The target was the HTH marR-type domain of the uncharacterized protein YhjP from Bacillus subtilis.

Target sequence: MKLIEHYVALVKTGCAEYGQMNEMTLTEIADCLFCTERNAKLILHKLENSNWIIRESGAGRGRKSKIAFLRRPEELLLQTAKEYTMSGKLKKAKELLQQYQSAFPGLQNEYNMWLSEVFG

Starting antibody Fv, with the heavy chain (HC) and light chain (LC) each numbered sequentially: VH: EVQLVQSGAEVKKPGESLKISCKGSGYTFTNAPIAWVRQMPGKGLEWMGMINPVISFTRYSPSFQGQVTISADKSITTAYLQWSSLKASDTAMYYCARIDFEGPGAFDYWGQGTLVTVSS VL: DIVMTQTPLSSPVTLGQPASISCRSSQSLLASDGYNRLSWLQQRPGQPPRLLIYKATNRFSGVPDRFSGSGAGTDFTLKISRVEAEDVGVYYCMQDINGRATFGGGTKVEIK

Here is the predicted structure of the unmutated complex.
Amino acid sequence: MKLIEHYVALVKTGCAEYGQMNEMTLTEIADCLFCTERNAKLILHKLENSNWIIRESGAGRGRKSKIAFLRRPEELLLQTAKEYTMSGKLKKAKELLQQYQSAFPGLQNEYNMWLSEVFG
Amino acid sequence: EVQLVQSGAEVKKPGESLKISCKGSGYTFTNAPIAWVRQMPGKGLEWMGMINPVISFTRYSPSFQGQVTISADKSITTAYLQWSSLKASDTAMYYCARIDFEGPGAFDYWGQGTLVTVSS
Amino acid sequence: DIVMTQTPLSSPVTLGQPASISCRSSQSLLASDGYNRLSWLQQRPGQPPRLLIYKATNRFSGVPDRFSGSGAGTDFTLKISRVEAEDVGVYYCMQDINGRATFGGGTKVEIK
Repeated sequence: MKLIEHYVALVKTGCAEYGQMNEMTLTEIADCLFCTERNAKLILHKLENSNWIIRESGAGRGRKSKIAFLRRPEELLLQTAKEYTMSGKLKKAKELLQQYQSAFPGLQNEYNMWLSEVFG
Repeated sequence: EVQLVQSGAEVKKPGESLKISCKGSGYTFTNAPIAWVRQMPGKGLEWMGMINPVISFTRYSPSFQGQVTISADKSITTAYLQWSSLKASDTAMYYCARIDFEGPGAFDYWGQGTLVTVSS
Repeated sequence: DIVMTQTPLSSPVTLGQPASISCRSSQSLLASDGYNRLSWLQQRPGQPPRLLIYKATNRFSGVPDRFSGSGAGTDFTLKISRVEAEDVGVYYCMQDINGRATFGGGTKVEIK
């Protein structure tokens, strides 16, 4: 559903690594995202369109694509929480931070520091 | 502070090779791609391409594909632009610029420029 | 390639008066993350370009508040509310959707 959830699923669950070239088939990506290959292609296009990834697609089915993940997942989560907050969507910001607290233990503290700088 | 420092001006003859450099400092070099931009005398800016130095991934503008080589040496935080055989039409100012996808998502810092003059 | 068209090519302005520069893209610059990937750059005479505005509307650090960006999709505007002597130079719009950049042709701002 949300683009950030797809991105974090790829980078955090061990399917791919931030900071390196990842070689993955469309099938592997779809499996990591728990979706069809067609939906995986649409998600990859959205990630690329937003400059969250760079990729070179392999030719044909079963070919590996070379994918670099350009955003640190914790940075992108923090940015998303800030955007929810500035849009008046405080419940969504809170839910997002709670959803990822165990995976990114420092995220809540960084968000709180940001709140203090902006609203303090 | 973020700095991009380019190599000095060059005077060359047609057919000669050339490699100019762009050294980044004040940030983690591997976290941000480096782009090269040409400005011919009295003309506007032209994006030549970019390199992500972590993954050694390059992307070229179609106008420059096959005309130049972009590379990087992350151990000395330096990006390069090179020609195997210069033409008089390569006379221009060449800038490097940082792409900060985690910040503004734009070319936020620029080198001072390297003037390349190619004449018989 | 996404084509960026700037108007006007030259904008002579009386000191202290406003200037307005238009940029039109051949395709929407609205990315899937909700940001318009449009930047404005300033190039003063004899200097490298510098970033003024990113994501269509955000002023970069150290940029005076007389500079503002607006627009979305394919139509964007840079405004200088009161032109000062140091604002002389060439202004470029730039897009970087899909990890590829193209620049507008530039607009020269000068004092008349």

All structures and effects on binding were computed rather than measured, and may be mistaken.

The first design carried HC N31E in CDR-H1 and was predicted to leave the stability of the complex about the same. HC Asn31 had only grazed target Tyr18, and the longer glutamate merely brushed Tyr18 and Arg72. Neither side chain made a firm contact, and the starting antibody remained the reference.

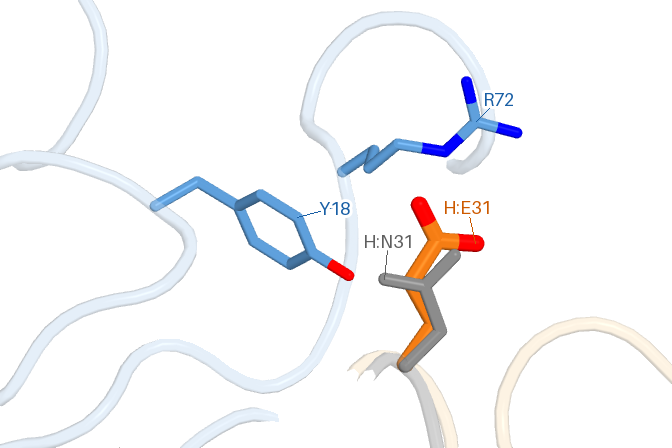
HC N31E, with the old side chain in gray, the new one in orange, and target Tyr18 and Arg72 in blue. In every panel, a dashed line is a polar contact in that particular model; the description keeps to bonds found in a majority of the models.

LC N98E, in CDR-L3, was predicted to destabilize the complex and was dropped. The asparagine had lain loosely against target Glu48, Asn49 and Asn51, whereas the glutamate made a backbone hydrogen bond to Asn51. A negative charge near target Glu48 may have cost more than this bond returned.

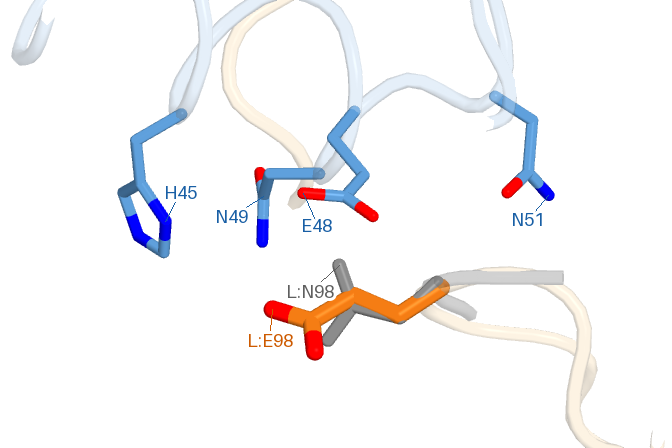
LC N98E beside target Glu48, Asn49 and Asn51.

In CDR-H2, HC V54E was expected to destabilize the complex, so valine stayed. Valine had rested against target Gln20, but glutamate lay against Gly19, and the neighboring HC Ile55 lost target Met21. Although new hydrogen bonds formed elsewhere, a charged side chain apparently suited this spot less well than a compact, nonpolar one.

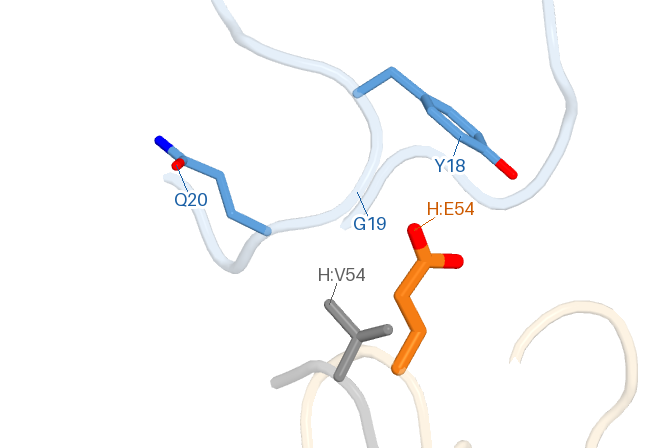
HC V54E with target Tyr18, Gly19 and Gln20.

The CDR-L1 mutation LC S32Y had little predicted effect on stability and was not kept. Tyrosine preserved the contact with target Lys46 and the backbone hydrogen bonds to Asn49 and Ser50. It exchanged serine's side-chain bond to Asn49 for packing against target His45 and Asn49, perhaps an even trade.

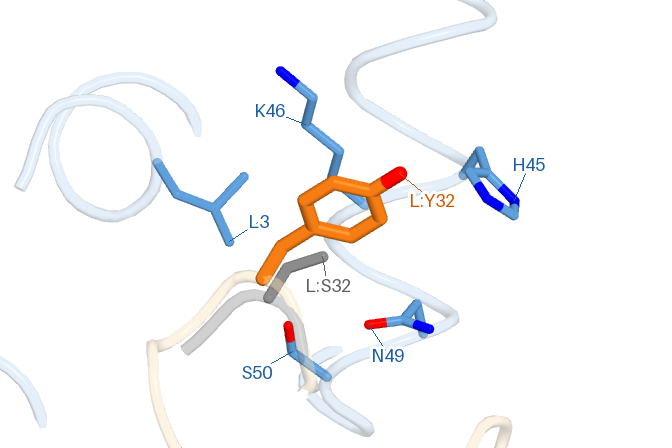
LC S32Y among target His45, Lys46, Asn49 and Ser50.

With HC F57L in CDR-H2, the modelled complex was about as stable as the reference, which stayed unchanged. Leucine covered target Ile54 and Glu56 as phenylalanine had, and also reached Arg55. This target strand seemed to accept a hydrophobic partner with or without an aromatic ring.

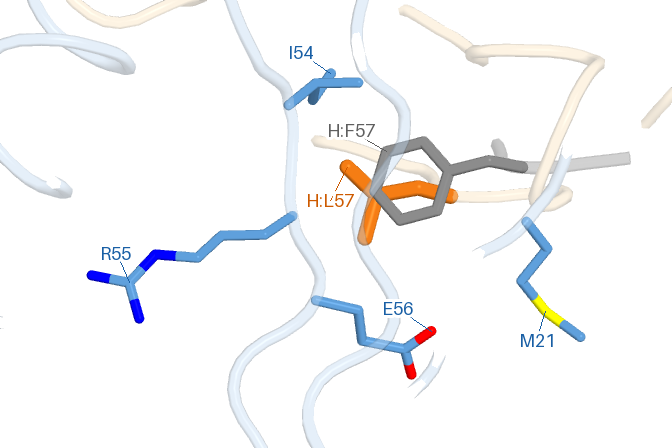
HC F57L against target Ile54, Arg55 and Glu56.

HC F101S, in CDR-H3, was predicted to destabilize the complex and was set aside. Phenylalanine had packed against target Asn51 and Leu70 while its backbone bonded to Arg71. Serine retained only a glancing contact with Arg71, suggesting that the ring both covered the leucine and held the loop in position for the backbone bond.

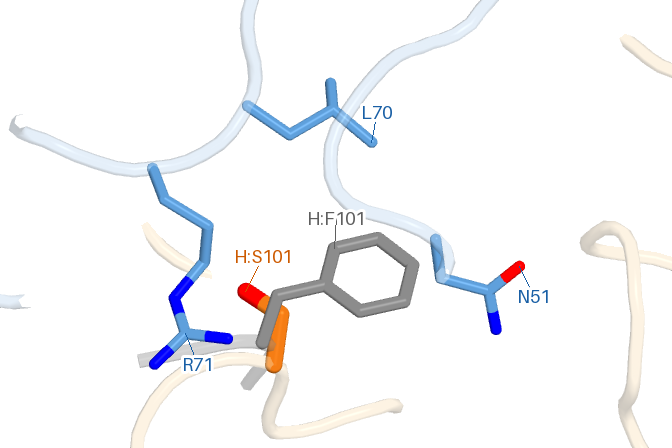
HC F101S with target Asn51, Leu70 and Arg71.

Shortening a CDR-H2 side chain with HC I55V was predicted to be roughly neutral, and the reference kept isoleucine. Valine maintained the contact with target Met21 and added Gln20, while HC Arg59 engaged target Ile54 and the backbone of Arg55. These additions brought no evident advantage in this background.

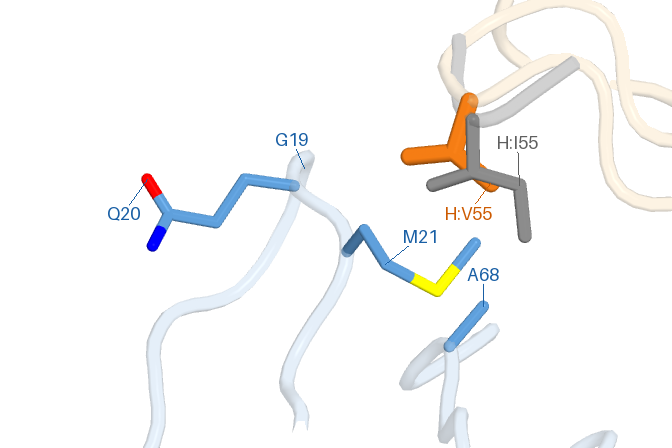
HC I55V near target Gly19, Gln20, Met21 and Ala68.

The charge reversal HC E102K, in CDR-H3, was predicted to destabilize the complex severely and was discarded. Glutamate had lain against target Arg72 and hydrogen-bonded to its backbone. With lysine, the antibody could not be placed reliably, so its new contacts were uncertain. Repulsion between the lysine and target Arg72 was a plausible cause.

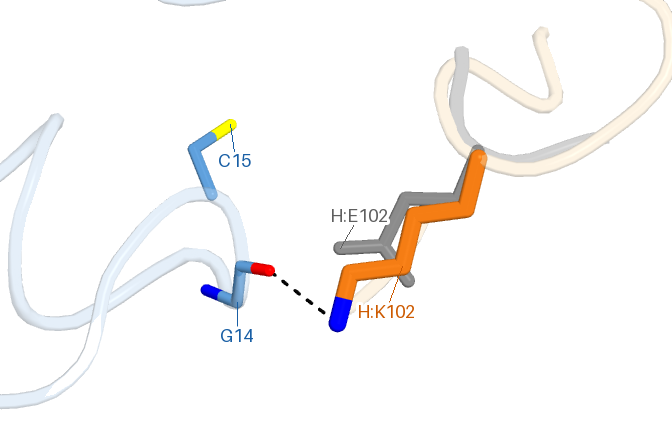
HC E102K, with the old binder laid onto the new pose and target Gly14 and Cys15 drawn.

LC G99N, in CDR-L3, was predicted to stabilize the complex greatly, and this design became the reference. Glycine had offered only a backbone hydrogen bond to target Asn51. Asparagine kept that bond, packed against target Asn51 and Ile54, and hydrogen-bonded to the backbone of Ile53. HC Arg59 also settled against target Ile54 and bonded to the Arg55 backbone, but it had done so with HC I55V to no clear benefit. The gain therefore probably came from the asparagine itself, whose short amide could pair with an exposed backbone group on the target strand.

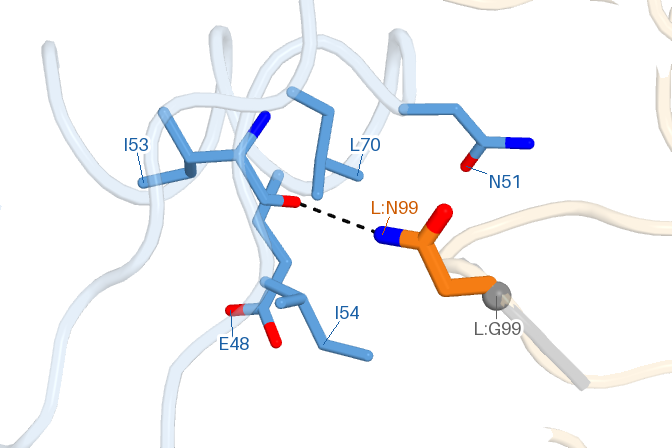
LC G99N with target Asn51, Ile53 and Ile54.

In the same loop, LC I97Q was expected to destabilize the complex relative to this new reference and was not adopted. Both side chains only skimmed target Asn49 and Asn51, so the local contacts did not explain the result. The cost may have been indirect, since losses elsewhere included a salt bridge between HC Arg59 and target Glu48.

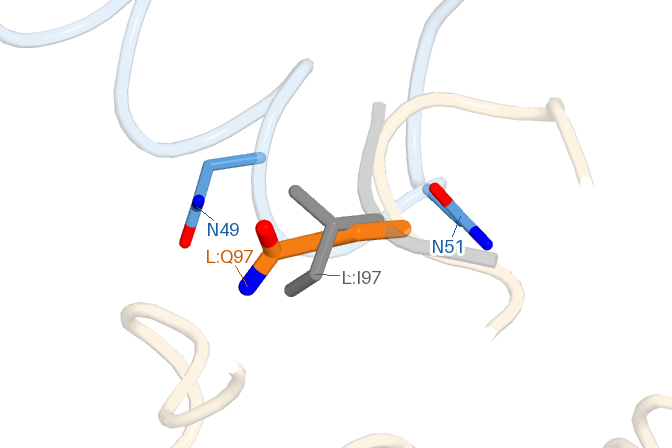
LC I97Q beside target Asn49 and Asn51.

For LC D33M in CDR-L1, the prediction was a strongly destabilized complex, and aspartate was retained. It had fitted against target Ser50 and Trp52 and made a backbone hydrogen bond to Ser50. The methionine design gave no trustworthy binding geometry, leaving the cause in doubt. A longer, uncharged side chain may have disturbed either the fit or the shape of the loop.

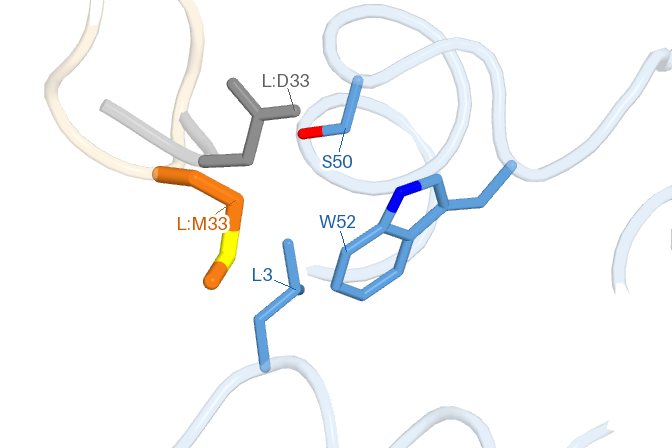
LC D33M with target Leu3, Ser50 and Trp52.

Removing a CDR-L3 side chain with LC N98G made little difference to predicted stability, and the reference stood. Glycine lost the asparagine's hydrogen bond to the backbone of target Asn49 but kept the main-chain bond to Asn51. The side chain thus appeared dispensable, which suggested that the earlier LC N98E penalty came from introducing glutamate.

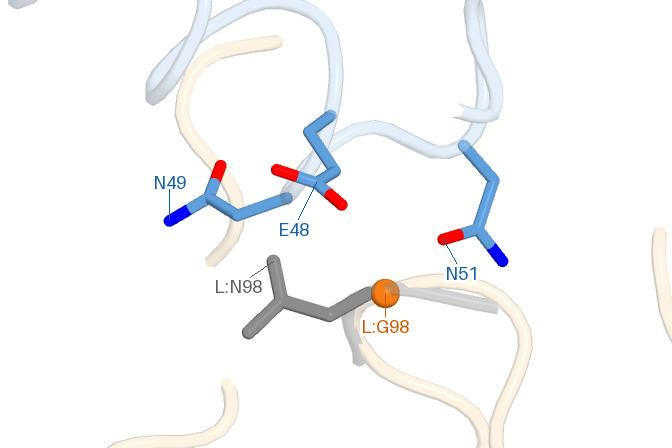
LC N98G near target Glu48, Asn49 and Asn51.

HC N52Y, in CDR-H2, was predicted to stabilize the complex and joined LC G99N in the reference. Asparagine had scarcely reached target Leu70, whereas tyrosine packed against both Ile54 and Leu70. Covering these two hydrophobic side chains with a broad ring apparently outweighed the loss of two other contacts, HC Met50 with target Ile54 and the HC Arg59 salt bridge with target Glu48.

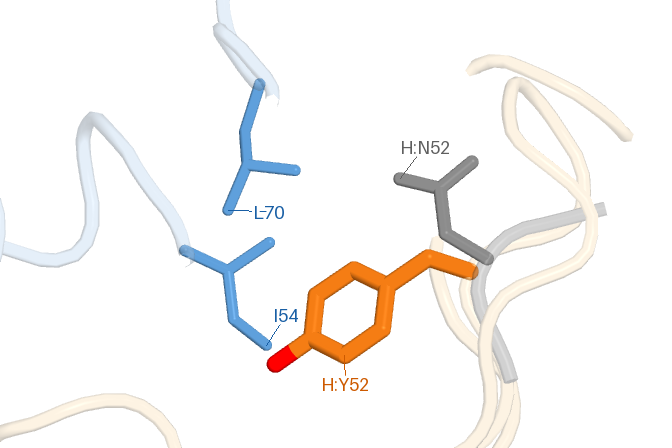
HC N52Y against target Ile54 and Leu70.

Enlarging a CDR-L1 side chain with LC A31L was predicted to destabilize the complex greatly, so alanine remained. Alanine had made only light contact with target Asn49 and Ser50, and leucine packed against both. Some contacts formed elsewhere, but in CDR-H2, HC Ile55, Phe57 and Arg59 lost target Ala68, Met21 and Ile54, respectively. The added bulk may have shifted the antibody, tightening one part of the interface at the expense of another.

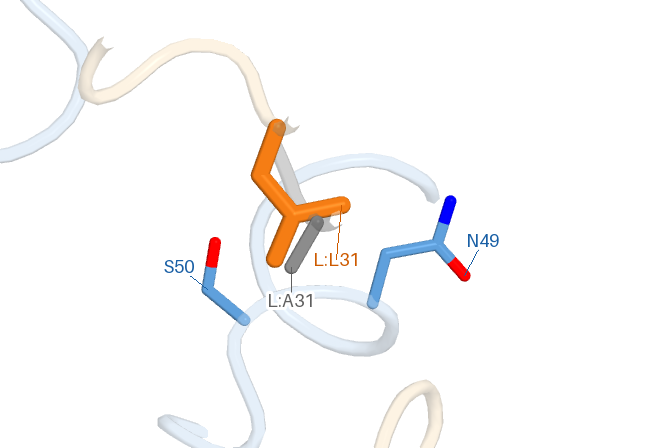
LC A31L beside target Asn49 and Ser50.

HC N31S, in CDR-H1, left the computed stability essentially unchanged and was not carried forward. In this reference HC Asn31 hydrogen-bonded to target Arg72, while serine made no lasting contact with the target. Together with the neutral glutamate mutation, this implied that the position contributed little.

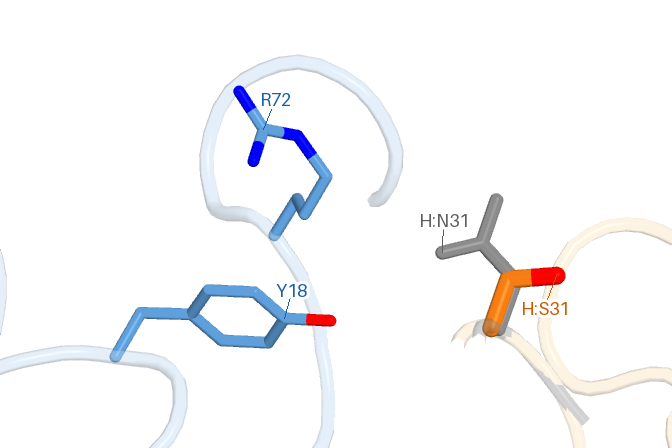
HC N31S with target Tyr18 and Arg72.

LC N98G was tried again, now alongside HC N52Y, and was predicted neither to stabilize nor to destabilize the complex appreciably. As before, the side-chain bond to the target Asn49 backbone disappeared and the main-chain bond to Asn51 survived. HC Arg59 regained its salt bridge with target Glu48 without a net benefit, and the reference kept asparagine.

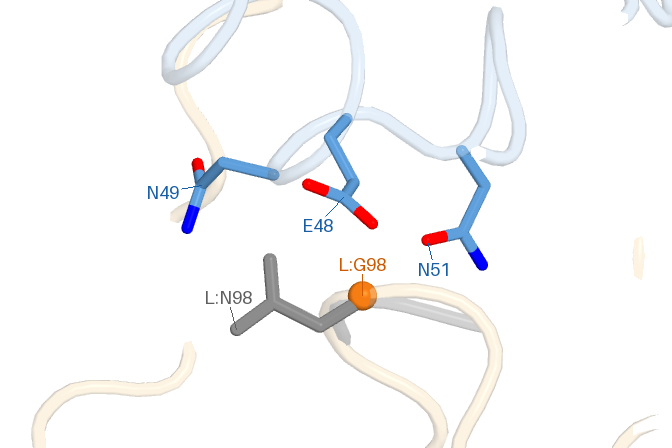
LC N98G with target Glu48, Asn49 and Asn51.

Repeated in the current background, HC I55V was predicted to stabilize the complex slightly and entered the reference. Isoleucine now touched target Gly19, Gln20 and Ala68, and valine kept all three while adding Met21. The smaller residue may have fitted this target loop better with HC Tyr52 nearby, although the margin was small and LC G99N had also been added since the earlier, neutral result.

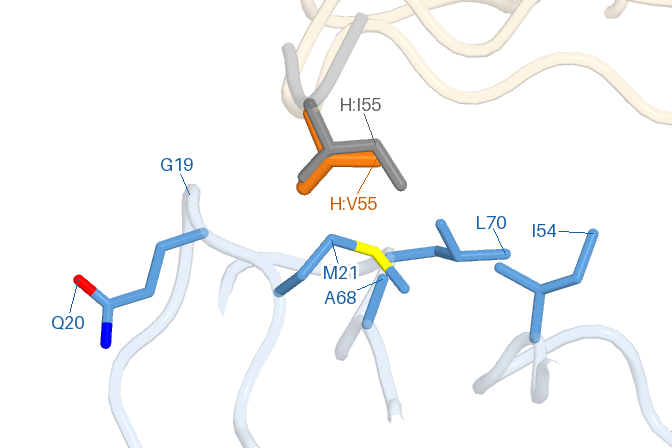
HC I55V among target Gly19, Gln20, Met21 and Ala68.

The CDR-L3 mutation LC N99F was predicted to destabilize the complex and was rejected. Phenylalanine retained the contacts with target Asn51 and Ile54 and reached Leu70, but it could not hydrogen-bond to the Ile53 backbone. HC Val54 and Val55 also lost some packing. As with the comparison against glycine, the result pointed to the asparagine's hydrogen bond as something that extra hydrophobic surface did not replace.

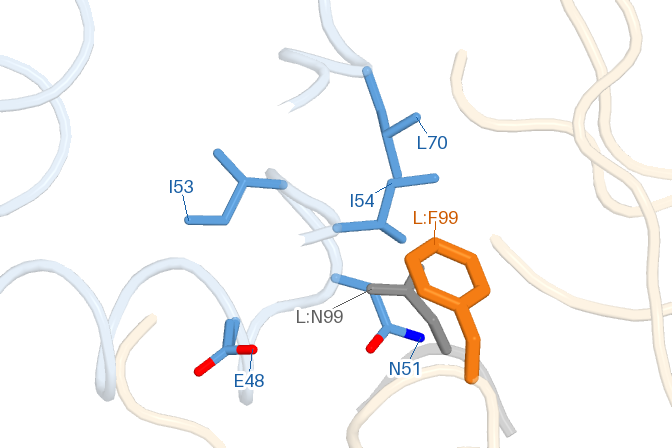
LC N99F with target Asn51, Ile53, Ile54 and Leu70.

LC I97M, also in CDR-L3, gave no appreciable change in predicted stability and was not adopted. Methionine rested on target Asn49 as isoleucine had, although the salt bridges from HC Glu102 to target Arg72 and from LC Lys55 to target Glu83 were lost. Since glutamine had been unfavorable in an earlier background, this position may have preferred a nonpolar side chain.

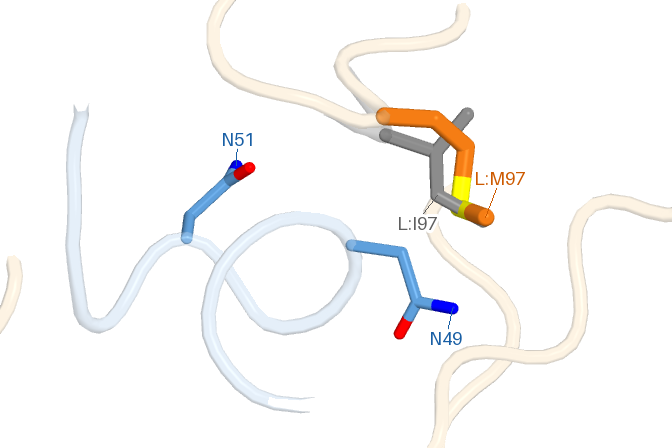
LC I97M beside target Asn49 and Asn51.

The best design overall was HC N52Y + HC I55V + LC G99N. Its mutations together were predicted to stabilize the complex greatly relative to the starting antibody, and its interface was modelled with confidence.

Final sequence: VH: EVQLVQSGAEVKKPGESLKISCKGSGYTFTNAPIAWVRQMPGKGLEWMGMIYPVVSFTRYSPSFQGQVTISADKSITTAYLQWSSLKASDTAMYYCARIDFEGPGAFDYWGQGTLVTVSS VL: DIVMTQTPLSSPVTLGQPASISCRSSQSLLASDGYNRLSWLQQRPGQPPRLLIYKATNRFSGVPDRFSGSGAGTDFTLKISRVEAEDVGVYYCMQDINNRATFGGGTKVEIK

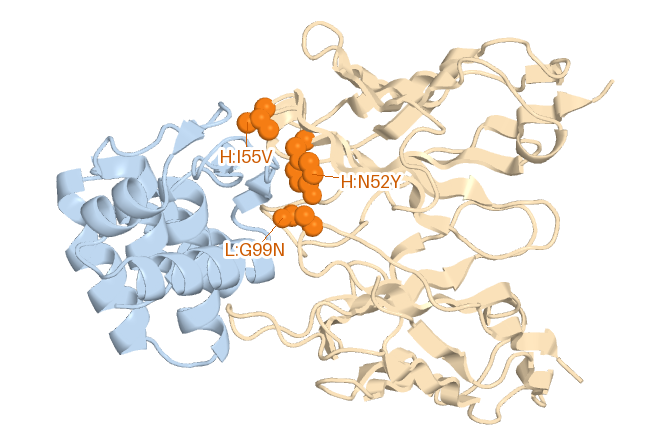
The whole final complex, with the target in pale blue, the binder in pale orange, and the side chains that differ from the start as orange spheres.

The predictions favored a binder that covered target Ile54 and Leu70 while hydrogen-bonding to the adjacent strand. LC position 99 did best with asparagine, which reached the target Ile53 backbone, and HC positions 52 and 101 did best with aromatic rings. Compact nonpolar residues suited HC positions 54 and 55, against the target loop from Tyr18 to Met21, and HC position 57 accepted phenylalanine or leucine. The predictions also favored keeping HC Glu102 beside target Arg72, LC Asp33 against target Ser50 and Trp52, a small residue at LC position 31 and a nonpolar one at LC position 97. HC position 31 and LC position 32 tolerated the replacements tried.

The mutations most clearly to avoid were lysine at HC position 102, methionine at LC position 33 and leucine at LC position 31. Smaller predicted penalties came with glutamate at HC position 54 or LC position 98, serine at HC position 101, glutamine at LC position 97 and phenylalanine at LC position 99.